Interviewer: The target is a bacterial acylphosphatase: MHHLHLVVGGRVQGVGFRVFTRQRARELGVLGTVRNLPNGTVEVRAEGAREALEQFRARVLAGPTYARVDLVEEYWDEGGSRHTDFRILA

The starting binder is an antibody Fv: VH: EVQLVQSGAEVKKPGASVKVSCKASGYTGTIIFDHWVRQAPGQGLEWIGYIDASNGKTTYARKFQGRVTMTADTSTSTVYMELSSLRSEDTAVYYCARVVLLPFEEVEYWGQGTLVTVSS VL: DVQVTQSPSSLSASVGDRVTITCRSSQSLPDEDVELTVSWYLHKPGKAPQLLIYETDLRASGVPDRFSGSGSGTDFTLTISSLQPEDFATYYCQQNDDWIWTFGQGTKVEIK

Backbone model:
């Protein structure tokens, strides 16, 4: 199982980014979480098959209509499953 | 590897202010938030607020709004919590807690605590 | 204001017992898409609180696997599968809502 961590900056809060991200994860069978951070970025933690995560990454970085992705921090790892769904955290 | 060292105990009179410092040493990471939490004698933990040292953004619990100010000095890796208009009910141990968001885990570091005593 | 209520407030147990502590938030969930999470802490007199569980069910680094968290909505549980001598302490749940923390009143776990 592969793991992907994204921290996405730009105009990414208040533009439907978290809902958009979860929808992409469900379409691709990706598990994990998405949440806003106080510094204005969005954190995404994802797990799944490598190819699904690559497609997920590409979709997330495109973003919804009113989003603008200016900065991406990205980390990959391998590990066991930690999630049973894709969740939006408060 | 990260250690948070707080300033020493303080004794204050009602109506005064106290400023507690929390100095970080070791690796600090890039995504961090510093929370302040207190525990009065015989009571549970109580959240005061947090500061994002990178941009100075603060959020305070409603109970403390207007009496608390948190600041950061990035040149010394130190954050501060100042509580004004002290009352006897403010007697407590005050903790700083640093949340560090790593790619695949969340780590918290806590200071040793600072006893603030408010007595006439 | 949001209130977080733990149950029980205290309990007596023996080494080896299974211990369950519950946590309930008074917060309304205005959007079924967004989930509240809790963290769980162990706290001993004279020491700083220690994070055990974050995001409801994720074990913090270095925390033994006898500690587990679960829950959803506004109801959450910490389970200690086999209580050890070092586990006698006060436990706090802490709701996280957009990085605003709300602590429960605590649960004191005492040796029987």

Where does it sit?

Designer: Against the target's strands, including His5, Arg35, Arg45 and Arg87, the loop at Pro38 and a helix at Arg22. Numbering is sequential along each chain. All structures and effects come from comparing predicted interfaces, not from measurement.

Interviewer: Suppose heavy-chain N55Y + F104D + light-chain E35D were present. Would the binder be poorer?

Designer: No, it is predicted to be about as good, so the start stays. Heavy-chain Asp104 gives up broad aromatic packing and lies near the like-charged target Asp77, while heavy-chain Tyr55 settles against target Asn39, perhaps compensating. Light-chain Asp35 keeps the glutamate's contacts.

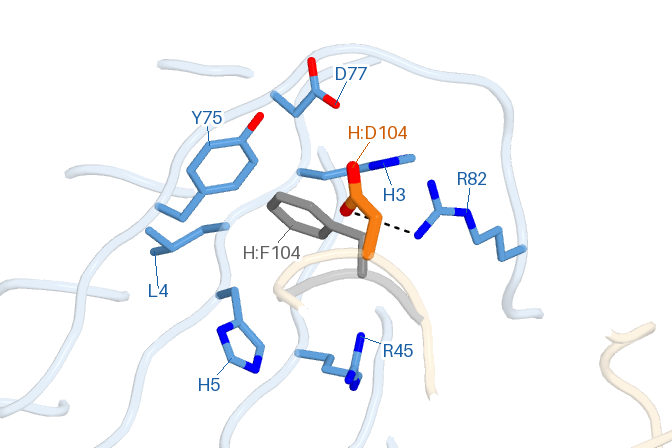
Heavy-chain F104D, old side chain gray and new orange, with target residues including His5, Asp77 and Arg82 in blue. These views use one predicted model apiece and draw its polar contacts as dashes; the description keeps to bonds found in a majority of the models.

Interviewer: Does heavy-chain L102Q make it bind better?

Designer: No, predicted binding stays about the same, and it is not kept. Both residues hydrogen-bond to target Arg45 through the backbone, which probably makes the side chain secondary.

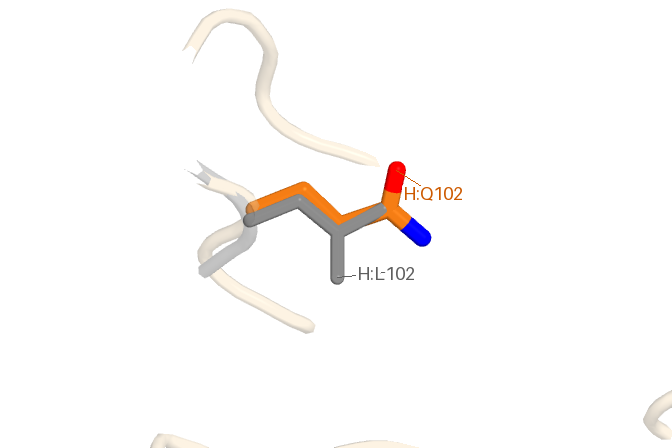
Heavy-chain L102Q, with no target residue close enough to draw.

Interviewer: With heavy-chain I31W + E105Y + light-chain D98F, would binding suffer?

Designer: Yes, modelled binding suffers. Heavy-chain Trp31 trades target Leu37 for Asn39, and heavy-chain Tyr105 loses the backbone bond to target Arg45. Light-chain Phe98 adds packing around target Pro38, but heavy-chain Tyr50 leaves that proline and light-chain Trp99 loses its bond to target Asn36. The aromatics may crowd their neighbours, though none is tested alone.

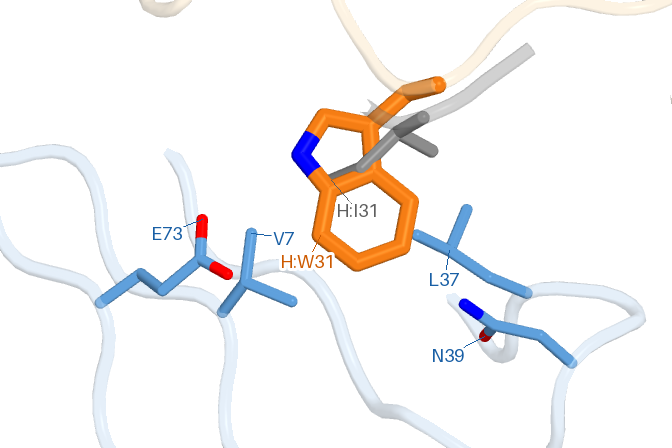
Heavy-chain I31W with target Val7, Leu37, Asn39 and Glu73.

Interviewer: Could heavy-chain Y50V + P103L cost some grip?

Designer: Yes, the predicted grip loosens. Heavy-chain Val50 does not reach target Pro38 as tyrosine does. Heavy-chain Leu103 still lies against target His5 and Tyr75 but lacks the backbone bond to His5. Either loss could be responsible.

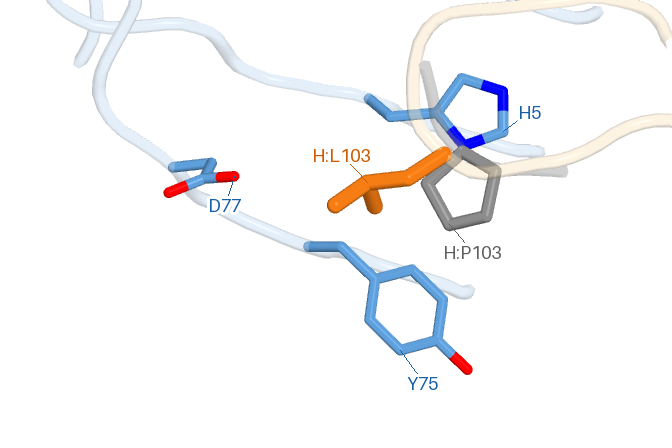
Heavy-chain P103L with target His5, Tyr75 and Asp77.

Interviewer: What is the expected effect of heavy-chain F33I?

Designer: It is expected to enhance binding, giving the best design so far. Isoleucine, like phenylalanine, rests on target Pro38, where heavy-chain Ile32 takes over from Tyr50. Heavy-chain Leu101 moves from target Leu37 to His5 and Glu43, and heavy-chain Ile31 leaves target Val7. The smaller hydrophobic residue may let the loops settle better.

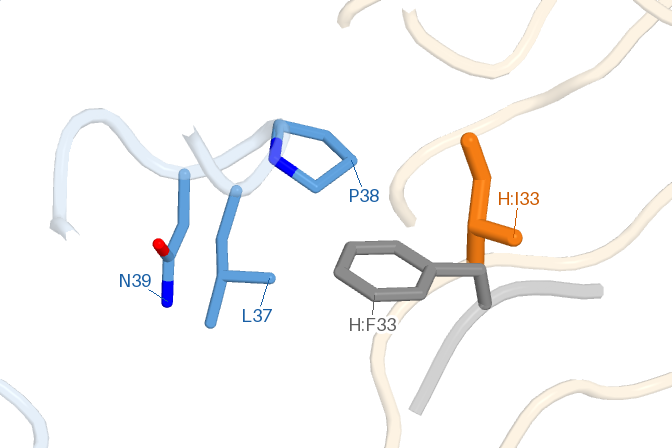
Heavy-chain F33I with target Leu37, Pro38 and Asn39.

Interviewer: Does light-chain V34F + D97W retain, exceed or fall short of that design's binding?

Designer: It retains it in the prediction, and is set aside. Light-chain Phe34 exchanges target Ala90 for Arg18 and Ile88, while light-chain Trp97 covers the alanine, which aspartate only grazes. Extra bulk brings no evident advantage.

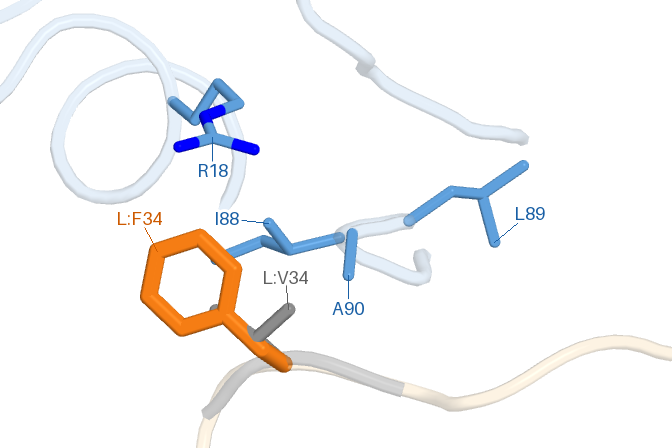
Light-chain V34F with target Arg18, Ile88, Leu89 and Ala90.

Interviewer: Suppose light-chain L29S were present. Would the binder be poorer?

Designer: No, it is modelled as about equally good, and is not adopted. Neither residue holds a steady target contact. Heavy-chain contacts shift, including a new hydrogen bond from Thr30 to target Glu73, without net benefit.

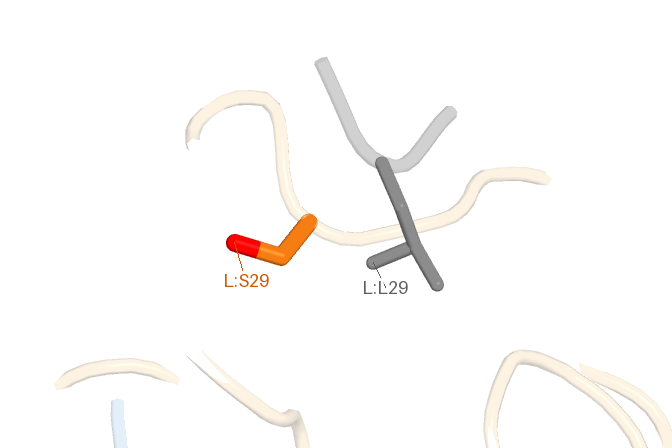
Light-chain L29S, with no target residue close enough to draw.

Interviewer: Does heavy-chain I32L + light-chain D98S improve binding?

Designer: No, computed binding is much the same. Heavy-chain Leu32 switches from target Pro38 to Leu37. Light-chain Ser98 loses backbone pairing with target Ala90, while light-chain Glu35 gains a salt bridge to target Arg87, possibly an even trade.

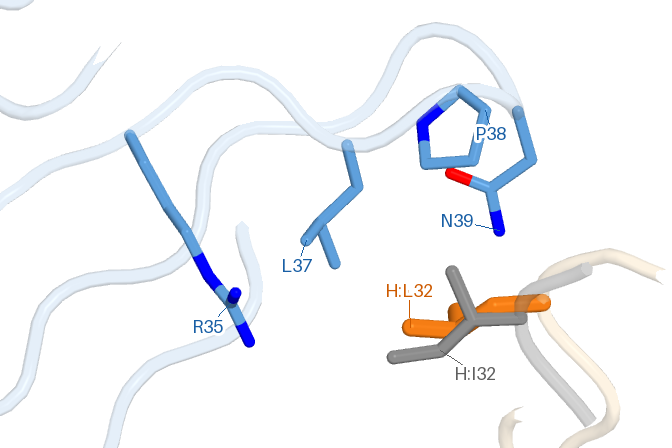
Heavy-chain I32L with target Arg35, Leu37, Pro38 and Asn39.

Interviewer: With heavy-chain I32L + light-chain R59E, would binding suffer?

Designer: No, it is predicted to hold steady. The leucine makes the same switch, and light-chain position 59 only brushes target Arg82 with either charge, so the reversal earns no salt bridge.

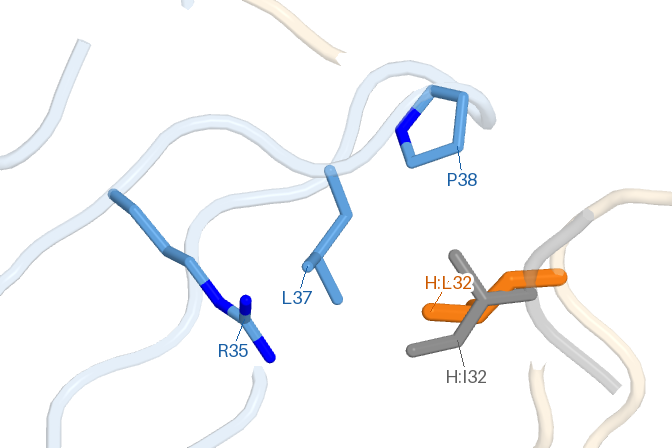
Heavy-chain I32L with target Arg35, Leu37 and Pro38.

Interviewer: Could heavy-chain F104Y + light-chain R59Q cost some grip?

Designer: No, the modelled grip stays as before. Heavy-chain Tyr104 gives up most of phenylalanine's strand contacts, lying against target His3 and Arg82 and bonding to the backbone of target Gly80. Light-chain Gln59 adds a backbone bond to target Arg82. Only heavy-chain F33I carries forward.

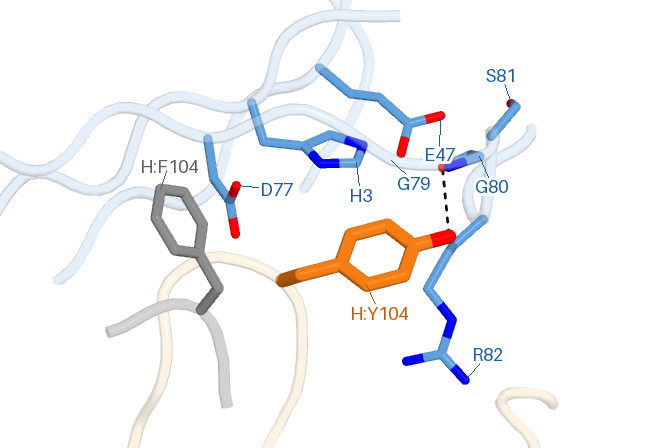
Heavy-chain F104Y with target residues including His3, Gly80 and Arg82.

Interviewer: What is the expected effect of light-chain E35D + L36D + T37D?

Designer: It is expected to diminish binding. Light-chain Asp35 loses backbone pairing with target Ala90, light-chain Asp36 remains peripheral, and light-chain Asp37 loses threonine's packing against target Leu89. Clustered carboxylates probably suit that hydrophobic side chain poorly.

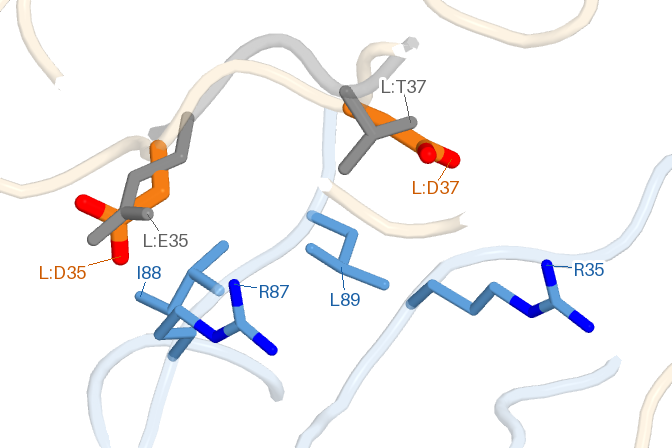
Light-chain E35D + T37D with target Arg35, Arg87, Ile88 and Leu89.

Interviewer: Does light-chain E35W + T37V retain, exceed or fall short of the binding of the best design so far?

Designer: It is predicted to retain it, and is not kept. Light-chain Trp35 preserves backbone pairing with target Ile88 and Ala90, and light-chain Val37, shaped like threonine, still meets target Leu89. Those contacts appear to matter more than the glutamate's charge.

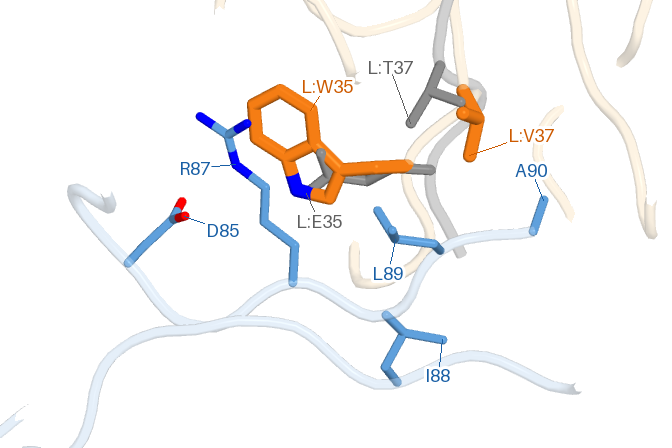
Light-chain E35W + T37V with target Asp85 and Arg87 through Ala90.

Interviewer: Suppose light-chain E55R + D97F + W99E were present. Would the binder be poorer?

Designer: Yes, far poorer in the prediction. Light-chain Glu55 forms salt bridges with target Arg35 and Arg45; arginine puts positive charge beside both, although it pairs with target Glu43. Light-chain Glu99 bridges to target Arg35 but loses tryptophan's contacts with target Asn36 and Leu37. Light-chain Phe97 adds packing on target Ala90. Repulsion and lost aromatic packing are plausible causes, but cannot be separated here.

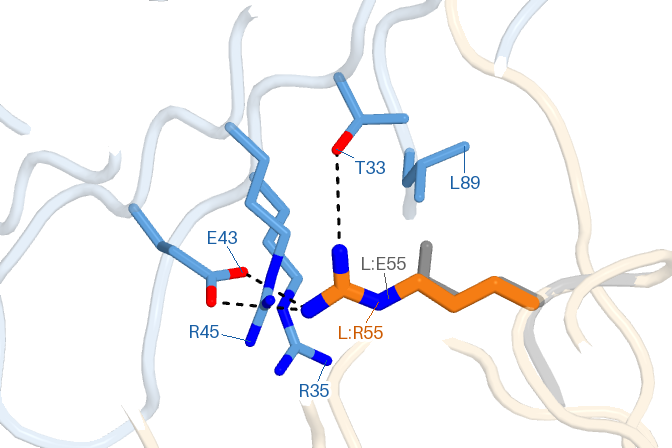
Light-chain E55R with target residues including Arg35, Glu43 and Arg45.

Interviewer: Does heavy-chain E108V + light-chain L29S + E32P make it bind better?

Designer: Yes, predicted binding goes up, and all three carry forward. None steadily touches the target, before or after. Heavy-chain Thr30 gains target Glu73 and heavy-chain Ile31 regains target Leu37, but light-chain L29S alone gives similar shifts without benefit, so the contacts do not explain the gain.

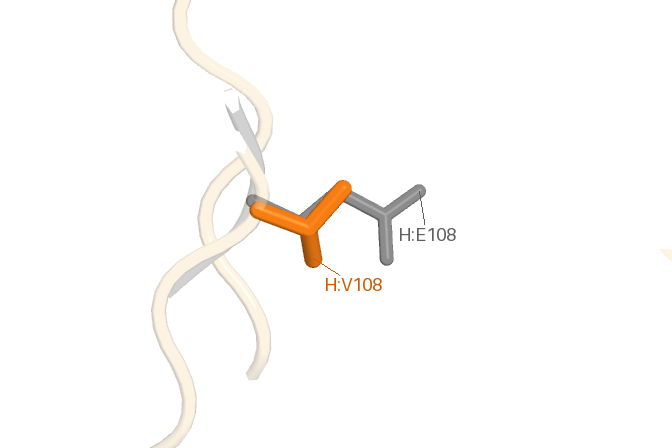
Heavy-chain E108V, with no target residue close enough to draw.

Interviewer: With heavy-chain F104W + E106T, would binding suffer?

Designer: No, modelled binding improves, making this the best design so far. Heavy-chain Trp104 trades broad strand packing for packing and hydrogen bonds with target His3 and, via backbone, Arg82, the latter bond already present with phenylalanine. Heavy-chain Thr106 exchanges a salt bridge to target Arg35 for a hydrogen bond to target Arg45. Light-chain Glu55 also gains a bridge to target Arg87. The credit belongs to the pair.

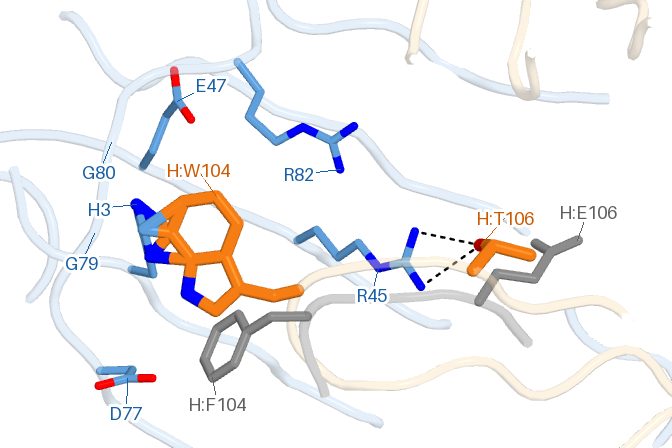
Heavy-chain F104W + E106T with target residues including His3, Arg45 and Arg82.

Interviewer: Could heavy-chain E105Q + light-chain D57Y cost some grip?

Designer: No, the predicted grip is about the same, and neither is kept. Heavy-chain Gln105 preserves the backbone bond to target Arg45. Light-chain Tyr57 replaces a salt bridge to target Arg87 with packing on target His83 and Arg87 and hydrogen bonds to target Thr84, apparently a fair exchange.

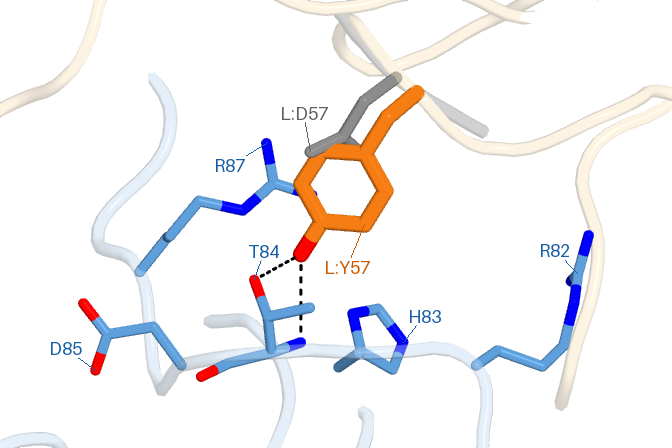
Light-chain D57Y with target residues including His83, Thr84 and Arg87.

Interviewer: Which design is best overall?

Designer: The one with heavy-chain F33I + F104W + E106T + E108V and light-chain L29S + E32P. Its interface is confidently modelled, and its predicted binding is far better than the start's: VH: EVQLVQSGAEVKKPGASVKVSCKASGYTGTIIIDHWVRQAPGQGLEWIGYIDASNGKTTYARKFQGRVTMTADTSTSTVYMELSSLRSEDTAVYYCARVVLLPWETVVYWGQGTLVTVSS VL: DVQVTQSPSSLSASVGDRVTITCRSSQSSPDPDVELTVSWYLHKPGKAPQLLIYETDLRASGVPDRFSGSGSGTDFTLTISSLQPEDFATYYCQQNDDWIWTFGQGTKVEIK

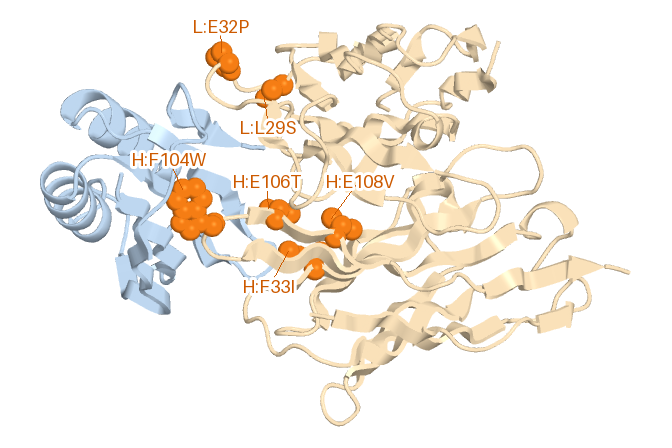
The final complex, target pale blue and binder pale orange, with side chains that differ from the start as orange spheres.

Interviewer: What does this target want from a binder?

Designer: The predictions favor an acid at light-chain 55, facing target Arg35, Arg45 and Arg87. Around target Leu37 and Pro38 they favor hydrophobic cover: heavy-chain Ile31, Ile33 and Tyr50, and light-chain Trp99. In the third heavy-chain loop they favor Pro103 with aromatic Trp104 and small, polar Thr106, while positions 102 and 105 supply backbone bonds and tolerate glutamine. The target's last residues suit backbone pairing from light-chain 35 and a small, uncharged side chain at light-chain 37.

They disfavor positive charge beside the target's arginines, clustered aspartates near its Leu89, and aromatics added together at heavy-chain 31 and 105 and light-chain 98. Heavy-chain F33I is the only gain isolated to one replacement; most other preferences are inferred from combinations.